Designing a minibinder for a Chitinophaga AhpC/TSA family protein

The binder covers a surface of this AhpC/TSA family protein from Chitinophaga where loops meet short stretches of helix. It offers an aromatic ring, nonpolar side chains, backbone hydrogen-bonding groups and charges of both signs. Every structure here is computed, and every binding outcome is inferred from those structures without measurement.

Target sequence: MLTKLVVYTALLNALLLPATAQQVALATVDQLEARFAGGGDTTYIVNFWATWCSPCVAELPHFEKFGEAHRGEPVKVLLVSVDARSRLRSKVVPFVKKEQLHSEVLLLNETDQQVYIDRVSPDWSGSLPATLFVNTGKQLRRLQEKEFTYDQLVTTYRSLK

Starting binder, 72 residues: QPPAQYRLYYFYQRLRRNRRRGGGRRAARRLYRFFMRLFRRNGINTRWIDDFDEDDEDVLEWMYRYYLRFQR

The predicted pose of the binder on its target:
């Protein structure tokens, strides 16, 4: 009797806790590049954004819709914040929760903006938003400095296949 | 080329230092307005920073580093 009650209480608590499963991991450019290299024929759609960037925020729902609509395809949306690392708890985590972002969210763990912007793409001006399309299996790497609609994301993705 | 970049560096560091000493809102606003005028004069799209919170050092640092790249 008591052991079954404790199991039910533990199960109820476990069900209530996972609602906060969206975590923001730190990632260096080296870690991102290693992920791309290990991805085979997966297309990574890497959105660079910041909490203080209004057009970045405005386009995030399109990336969320894209990720949902393309589950099961060899494509992965990564939402990479360029907010300062010190703002992880004060800005980035609360923003992810408020906006209910379900795609994988990363915060860049880099100290030298000049170096990592060039490593992402030598043609990147550093303006936001910017989206990097990477498929190592197809030898594809393309940066676009623009605000995307959903249809533009779909069109771009299909043009890369 | 280096002299202009070094003068901007010292100007930016001076404003950051003043901000930390409690005069920061006025200094931050001056720096923000300086970059906004500079970007717009050079045809740079500024929509991505139009909603700037003047207390946000992260935005000011991104603007500064963006300008350094623009000069290259």
């Amino acid at each position: 009797m008591l052991t079954k009650l404790v199991v039910y209480t533990a199960l109820l608590n476990a069900l209530l806790l996972p609602a906060t499963a969206q975590q923001v991991a730190l990632a260096t450019v080296d870690q991102l590049e290693a992920r791309f290299a290990g991805g085979g024929d997966t297309t990574y759609i890497v959105n660079f954004w910041a909490t203080w960037c209004s057009p970045c925020v405005a386009e995030l729902p399109h990336f969320e819709k894209f990720g949902e609509a393309h589950r099961g395809e060899p494509v992965k949306v990564l939402l990479v914040s360029v907010d300062a690392r010190s703002r992880l708890r004060s800005k980035v985590v609360p923003f992810v929760k408020k906006e209910q972002l379900h795609s994988e969210v990363l915060l860049l763990n880099e100290t030298d903006q000049q170096v990592y912007i060039d490593r992402v793409s030598p043609d990147w001006s550093g303006s936001l938003p910017a989206t990097l399309f990477v498929n190592t299996g197809k030898q594809l790497r393309r940066l676009q400095e623009k605000e995307f609609t959903y249809d533009q994301l779909v069109t771009t993705y299909r043009s890369l296949k | 080329q280096p002299p202009a970049q070094y003068r901007l560096y010292y100007f930016y560091q001076r404003l950051r230092r003043n901000r930390r000493r409690g005069g920061g809102r006025r200094a931050a606003r001056r720096l923000y307005r300086f970059f906004m005028r500079l970007f717009r004069r050079n045809g740079i799209n500024t929509r991505w920073i139009d909603d700037f919170d003047e207390d946000d050092e992260d935005v000011l640092e991104w603007m500064y580093r963006y300008y350094l790249r623009f000069q290259r």

The binder meets the target through its third helix and the adjoining loops. On the target, Trp52 and the loop from Trp124 to Leu128 lie near the middle of the site, with Gln113, Gln114 and Asp118 to one side and Arg87 and Lys91 to another. Each step edits the binder and is compared with the parent, the best design so far.

Step 1. What follows from lysine in place of Asp51, in the loop, and asparagine in place of Arg65, in the helix?

Prediction: The modelled interface improves greatly, and this becomes the parent. Asn65 keeps arginine's contact with the target's Gln113 and adds hydrogen bonds to Gln114, so a short amide seems to suit these glutamines. Lys51 gives up aspartate's hydrogen bond to the target's Ser54. Neither edit can be credited alone.

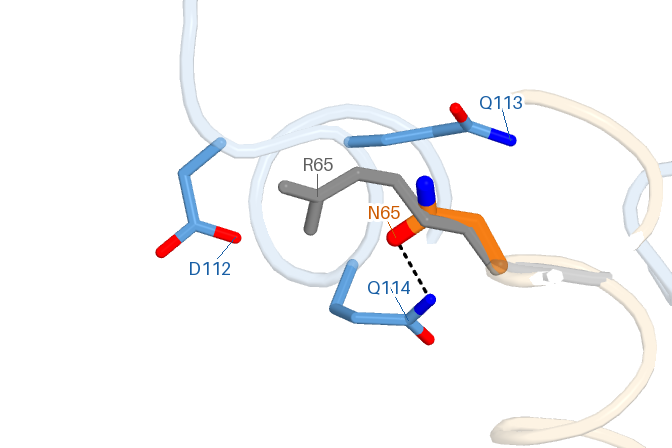
Asparagine in place of Arg65 near the target's Gln113 and Gln114, with the old side chain gray, the new one orange and target residues blue. Only one of the repeated predictions is pictured each time, with dashes for its possible hydrogen bonds; the description keeps to bonds found in a majority of the models.

Step 2. How does the helix fare with serine in place of Glu61 and tyrosine in place of Trp62?

Prediction: The pair is computed to be favorable and is carried forward. Tyr62 keeps tryptophan's contacts with the target's Trp52, Val82, Gln113 and Leu128 and its hydrogen bond to the Gly126 backbone, trading Tyr116 and Ile117 for packing against Gly126. The smaller ring may fit better, though position 61, with no lasting contact either way, could act indirectly.

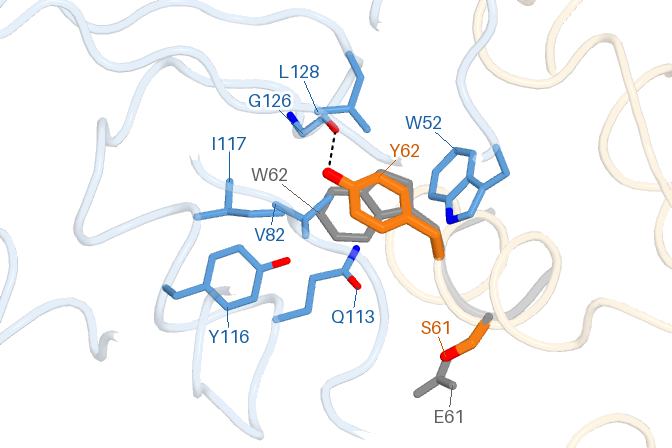
Tyrosine in place of Trp62 and serine in place of Glu61, with the target's Trp52, Val82, Gly126 and Leu128.

Step 3. What about glutamine in place of both the loop's Arg47 and the helix's Arg69?

Prediction: This is predicted to weaken binding, so the parent stays. Position 47 loses its salt bridge to the target's Glu147. Gln69 hydrogen-bonds to the target's Asp118 but forfeits the salt bridge there and the bonds to the Trp124 and Ser125 backbone. Neutral amides probably serve these acidic partners less well.

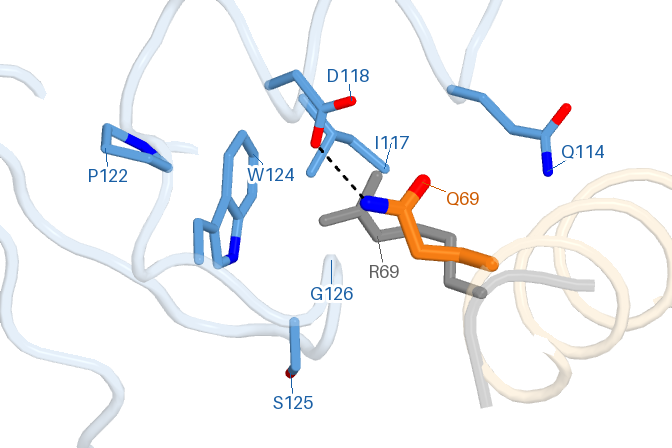
Glutamine in place of Arg69, near the target's Asp118, Trp124 and Ser125.

Step 4. What happens with lysine in place of both Arg69 and Arg72, the binder's last residue?

Prediction: The predicted effect is about neutral, and the parent stands. Lys69 retains the salt bridge to the target's Asp118 without arginine's backbone hydrogen bonds, while Lys72 loses its own bridge to Asp118. Keeping a positive charge at 69 may cushion those losses here.

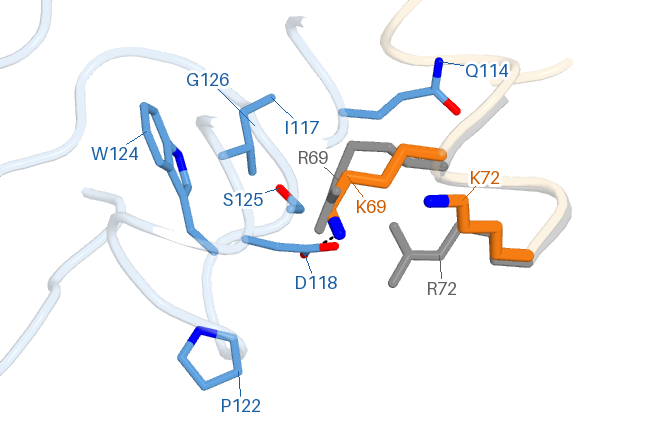
Lysines in place of Arg69 and Arg72, near the target's Gln114, Ile117 and Asp118.

Step 5. How do leucine in place of Lys51 and aspartate in place of Tyr62 compare with the parent?

Prediction: They are computed to be highly unfavorable and are dropped. The binder can no longer be placed reliably. Lys51 only grazes the target's Ser54, whereas Tyr62 sits among Trp52, Val82 and Leu128, so a short, charged side chain in that nonpolar setting is the likelier cause.

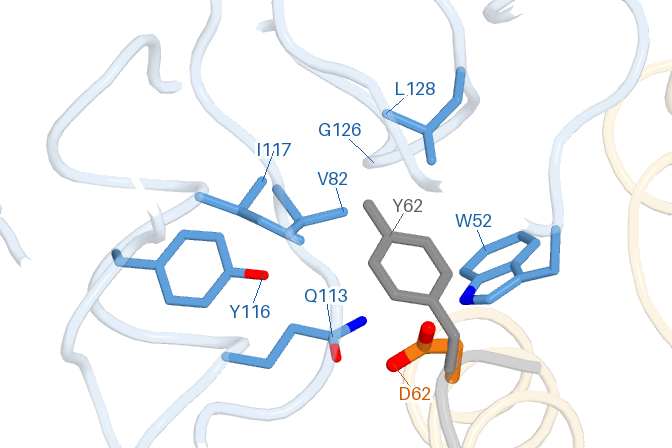
Aspartate in place of Tyr62, laid onto the parent's pose beside the target's Trp52, Val82 and Leu128.

Step 6. What comes of lysine in place of Arg47 and, in the helix, aspartate in place of Tyr66?

Prediction: The modelled interface deteriorates sharply, so neither edit is kept. No dependable binding arrangement emerges. Lysine preserves the charge that pairs with the target's Glu147, but aspartate cannot copy the ring lying along Ser125, Gly126 and Ser127, which makes position 66 the stronger suspect.

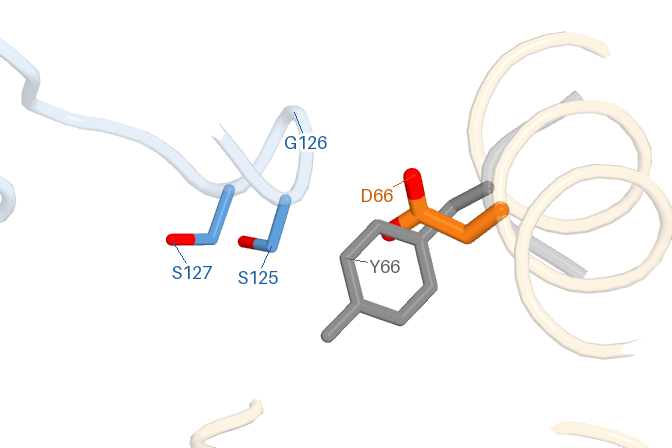
Aspartate in place of Tyr66, laid onto the parent's pose beside the target's Ser125, Gly126 and Ser127.

Step 7. What does aspartate do in place of both Glu57 and Asn65, in the helix?

Prediction: The pair is predicted to be harmless, but does not displace the parent. Position 57 loses only a faint contact with the target's Arg87. Asp65, similar in shape to asparagine, keeps the packing against the target's Gln113 and the backbone hydrogen bond with Gln114. The other bond to Gln114 disappears and seems dispensable.

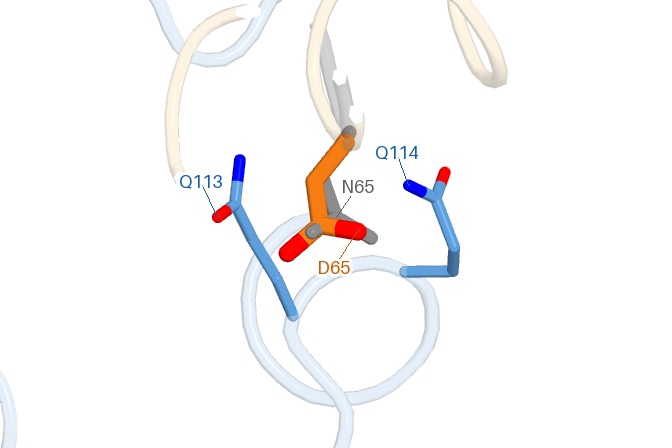
Aspartate in place of Asn65, beside the target's Gln113 and Gln114.

Step 8. What is the effect of leucine in place of Val59 and phenylalanine in place of Tyr62, both in the helix?

Prediction: The predicted effect is strongly negative, and the parent remains. Leu59 rests against the target's Trp52 as valine does. Phe62, lacking a hydroxyl, loses the hydrogen bond to the target's Gly126 backbone and the packing with Val82, Gly126 and Leu128. That bond may seat the ring, although leucine's share is unresolved.

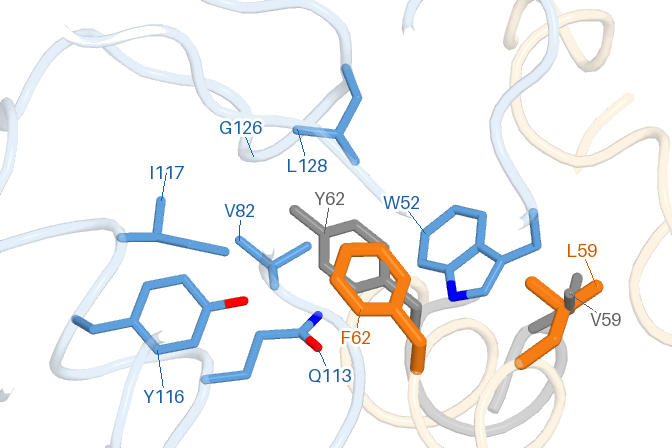
Phenylalanine in place of Tyr62 and leucine in place of Val59, with the target's Trp52, Val82, Gly126 and Leu128.

Step 9. How does the binder respond to isoleucine in place of Arg47 and glutamine in place of Tyr66?

Prediction: These edits are predicted to be harmful and are set aside. Ile47 keeps neither of arginine's contacts, with the target's Pro55 and Glu147. Gln66 exchanges broad packing for a hydrogen bond to the target's Ser125 backbone, and the binder's Trp48 leaves Ser127 and Leu128. The lost charge and the lost ring may both matter.

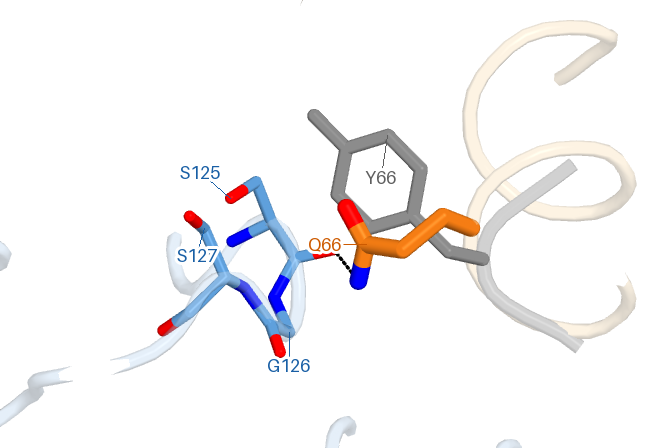
Glutamine in place of Tyr66, beside the target's Ser125, Gly126 and Ser127.

Step 10. What about leucine in place of Asp58 and tyrosine in place of Asn65, both in the helix?

Prediction: Binding is predicted to weaken greatly, leaving the parent in place. The variant's position on the target is uncertain. Leucine cannot reproduce aspartate's salt bridge to the target's Arg87, and tyrosine may be awkward beside Gln113 and Gln114. Either could be responsible.

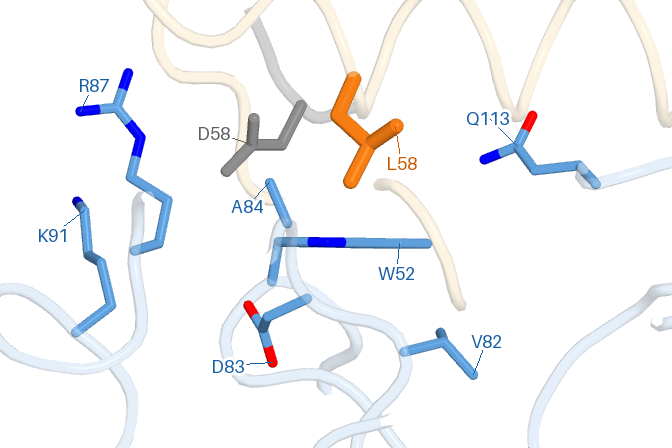
Leucine in place of Asp58, near the target's Asp83, Arg87 and Lys91.

Step 11. What happens with tryptophan in place of the loop's Asp56 and methionine in place of Val59?

Prediction: The modelled interface is about as good as before, and the parent is retained. Met59 maintains the nonpolar contact with the target's Trp52. Trp56 finds no lasting partner, but the binder's Asp53 takes over the salt bridge to the target's Lys91, perhaps compensating.

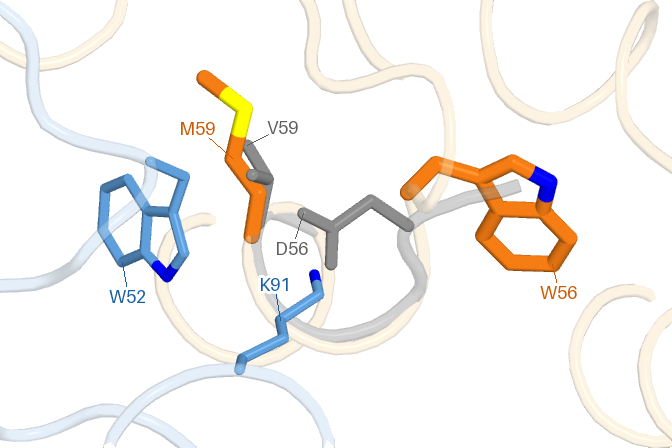
Methionine in place of Val59 and tryptophan in place of Asp56, with the target's Trp52 and Lys91.

Step 12. How do leucine in place of Tyr66 and tyrosine in place of Arg69 fare?

Prediction: They are computed to be unfavorable and go no further. Leu66 leaves the target's Ser125 to Ser127 stretch, suggesting that nonpolar bulk is no substitute for the ring. Tyr69 packs against the target's Gln114, Ile117 and Asp118 and hydrogen-bonds to Asp118, but the salt bridge and backbone bonds are gone.

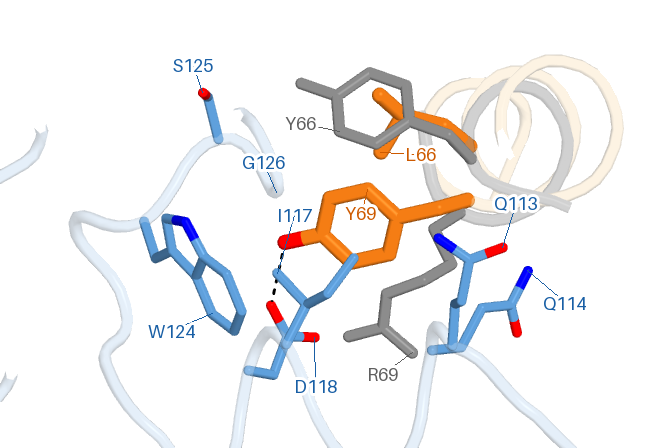
Tyrosine in place of Arg69 and leucine in place of Tyr66, with the old binder laid onto the new pose near the target's Asp118 and Ser125.

Step 13. What follows from leucine in place of Ile49 and alanine in place of Phe52, both in the binder's loop?

Prediction: The modelled interface improves, making this the new parent. Leu49, like isoleucine, only brushes the target's Trp52, as does Ala52, where phenylalanine has no lasting contact. The binder's Lys51 now packs against the target's Ser54. The loop may settle better, but these contacts explain little.

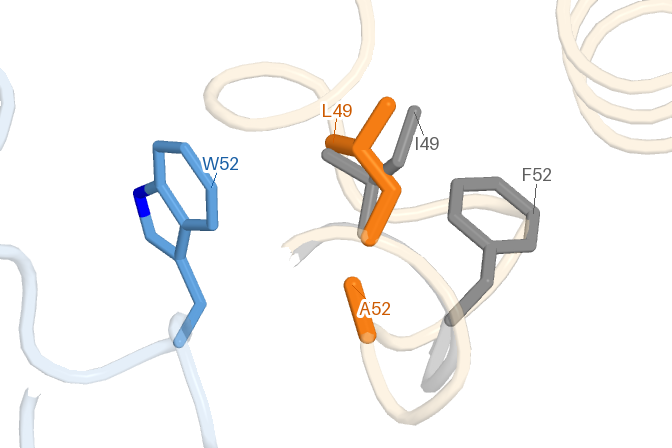
Leucine in place of Ile49 and alanine in place of Phe52, near the target's Trp52.

Step 14. What about phenylalanine back in place of Ala52, with glutamate in place of Tyr66?

Prediction: The combination is predicted to be very harmful and is discarded. No reliable complex is modelled. Earlier parents accommodate Phe52, so suspicion falls mainly on glutamate, which replaces the ring along the target's Ser125 to Ser127 with a charge, as aspartate does in step 6.

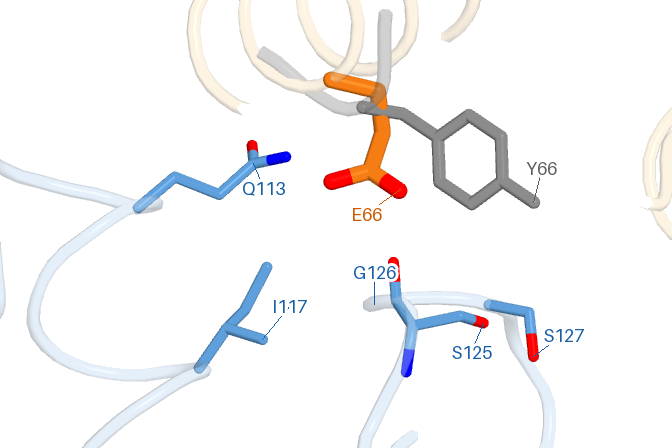
Glutamate in place of Tyr66, near the target's Ser125, Gly126 and Ser127.

Step 15. What is the effect of alanine in place of Asp58 and lysine in place of Arg69?

Prediction: The predicted effect is heavily negative, so the parent holds. Ala58 still touches the target's Arg87 but loses the salt bridges to it and to Lys91. Lys69 keeps the bridge to the target's Asp118 without arginine's bond to the Trp124 backbone. Since Lys69 is tolerated in step 4, the missing acid probably matters more.

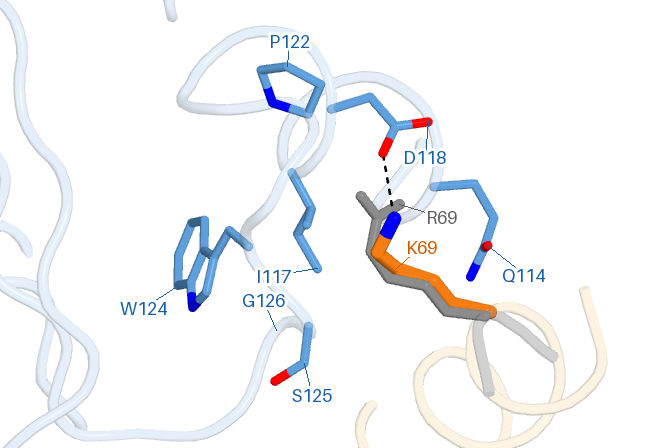
Lysine in place of Arg69, near the target's Ile117, Asp118 and Trp124.

Step 16. What comes of proline in place of the loop's Asn45, with lysine in place of Arg69?

Prediction: The modelled interface deteriorates, and neither edit is adopted. Position 45 has no lasting target contact either way, though proline could constrain the loop. Lys69 again pairs with the target's Asp118 but misses the Trp124 backbone. Given step 4, lysine alone cannot safely be blamed.

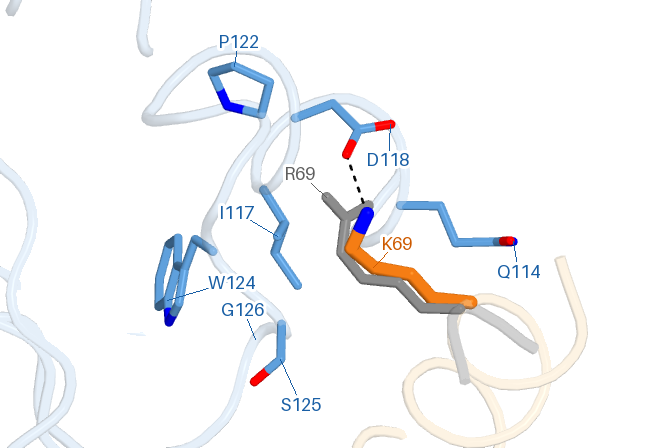
Lysine in place of Arg69, beside the target's Asp118, Trp124 and Ser125.

The best design overall comes from step 13 and carries the edits of steps 1, 2 and 13. Its interface is modelled with confidence and is computed to be far more favorable than the starting one.

Final binder: QPPAQYRLYYFYQRLRRNRRRGGGRRAARRLYRFFMRLFRRNGINTRWLDKADEDDEDVLSYMYNYYLRFQR

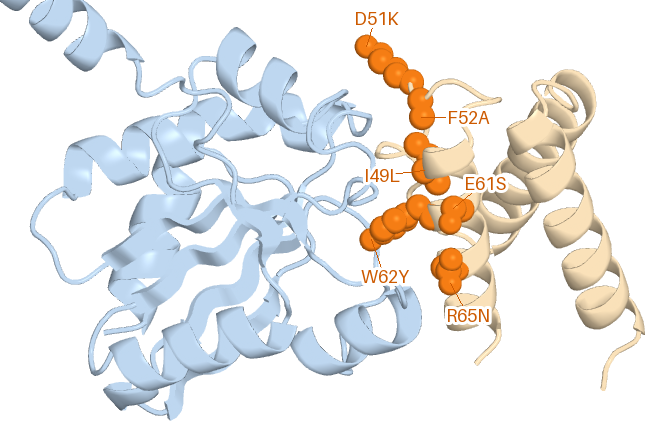
The whole final complex, with the target pale blue, the binder pale orange and side chains that differ from the start as orange spheres.

What does this target want? Edits come in pairs, so preferences at single positions are inferences. The predictions favor tyrosine at binder position 62, packed among the target's Trp52, Val82 and Leu128 and hydrogen-bonded to the Gly126 backbone, and another tyrosine at 66 along Ser125 to Ser127. The binder's Trp48, never edited, and a nonpolar residue at 59 also cover the target's Trp52.

Around this core, the predictions favor aspartate at 58 for the target's Arg87 and Lys91, arginine at 47 for Glu147, arginine at 69 for Asp118 and the nearby backbone, and a short polar residue at 65 for Gln113 and Gln114. They argue against acids at 62 or 66, losing the hydrogen-bonding group at 62 or the ring at 66, and removing the charge at 47, 58 or 69.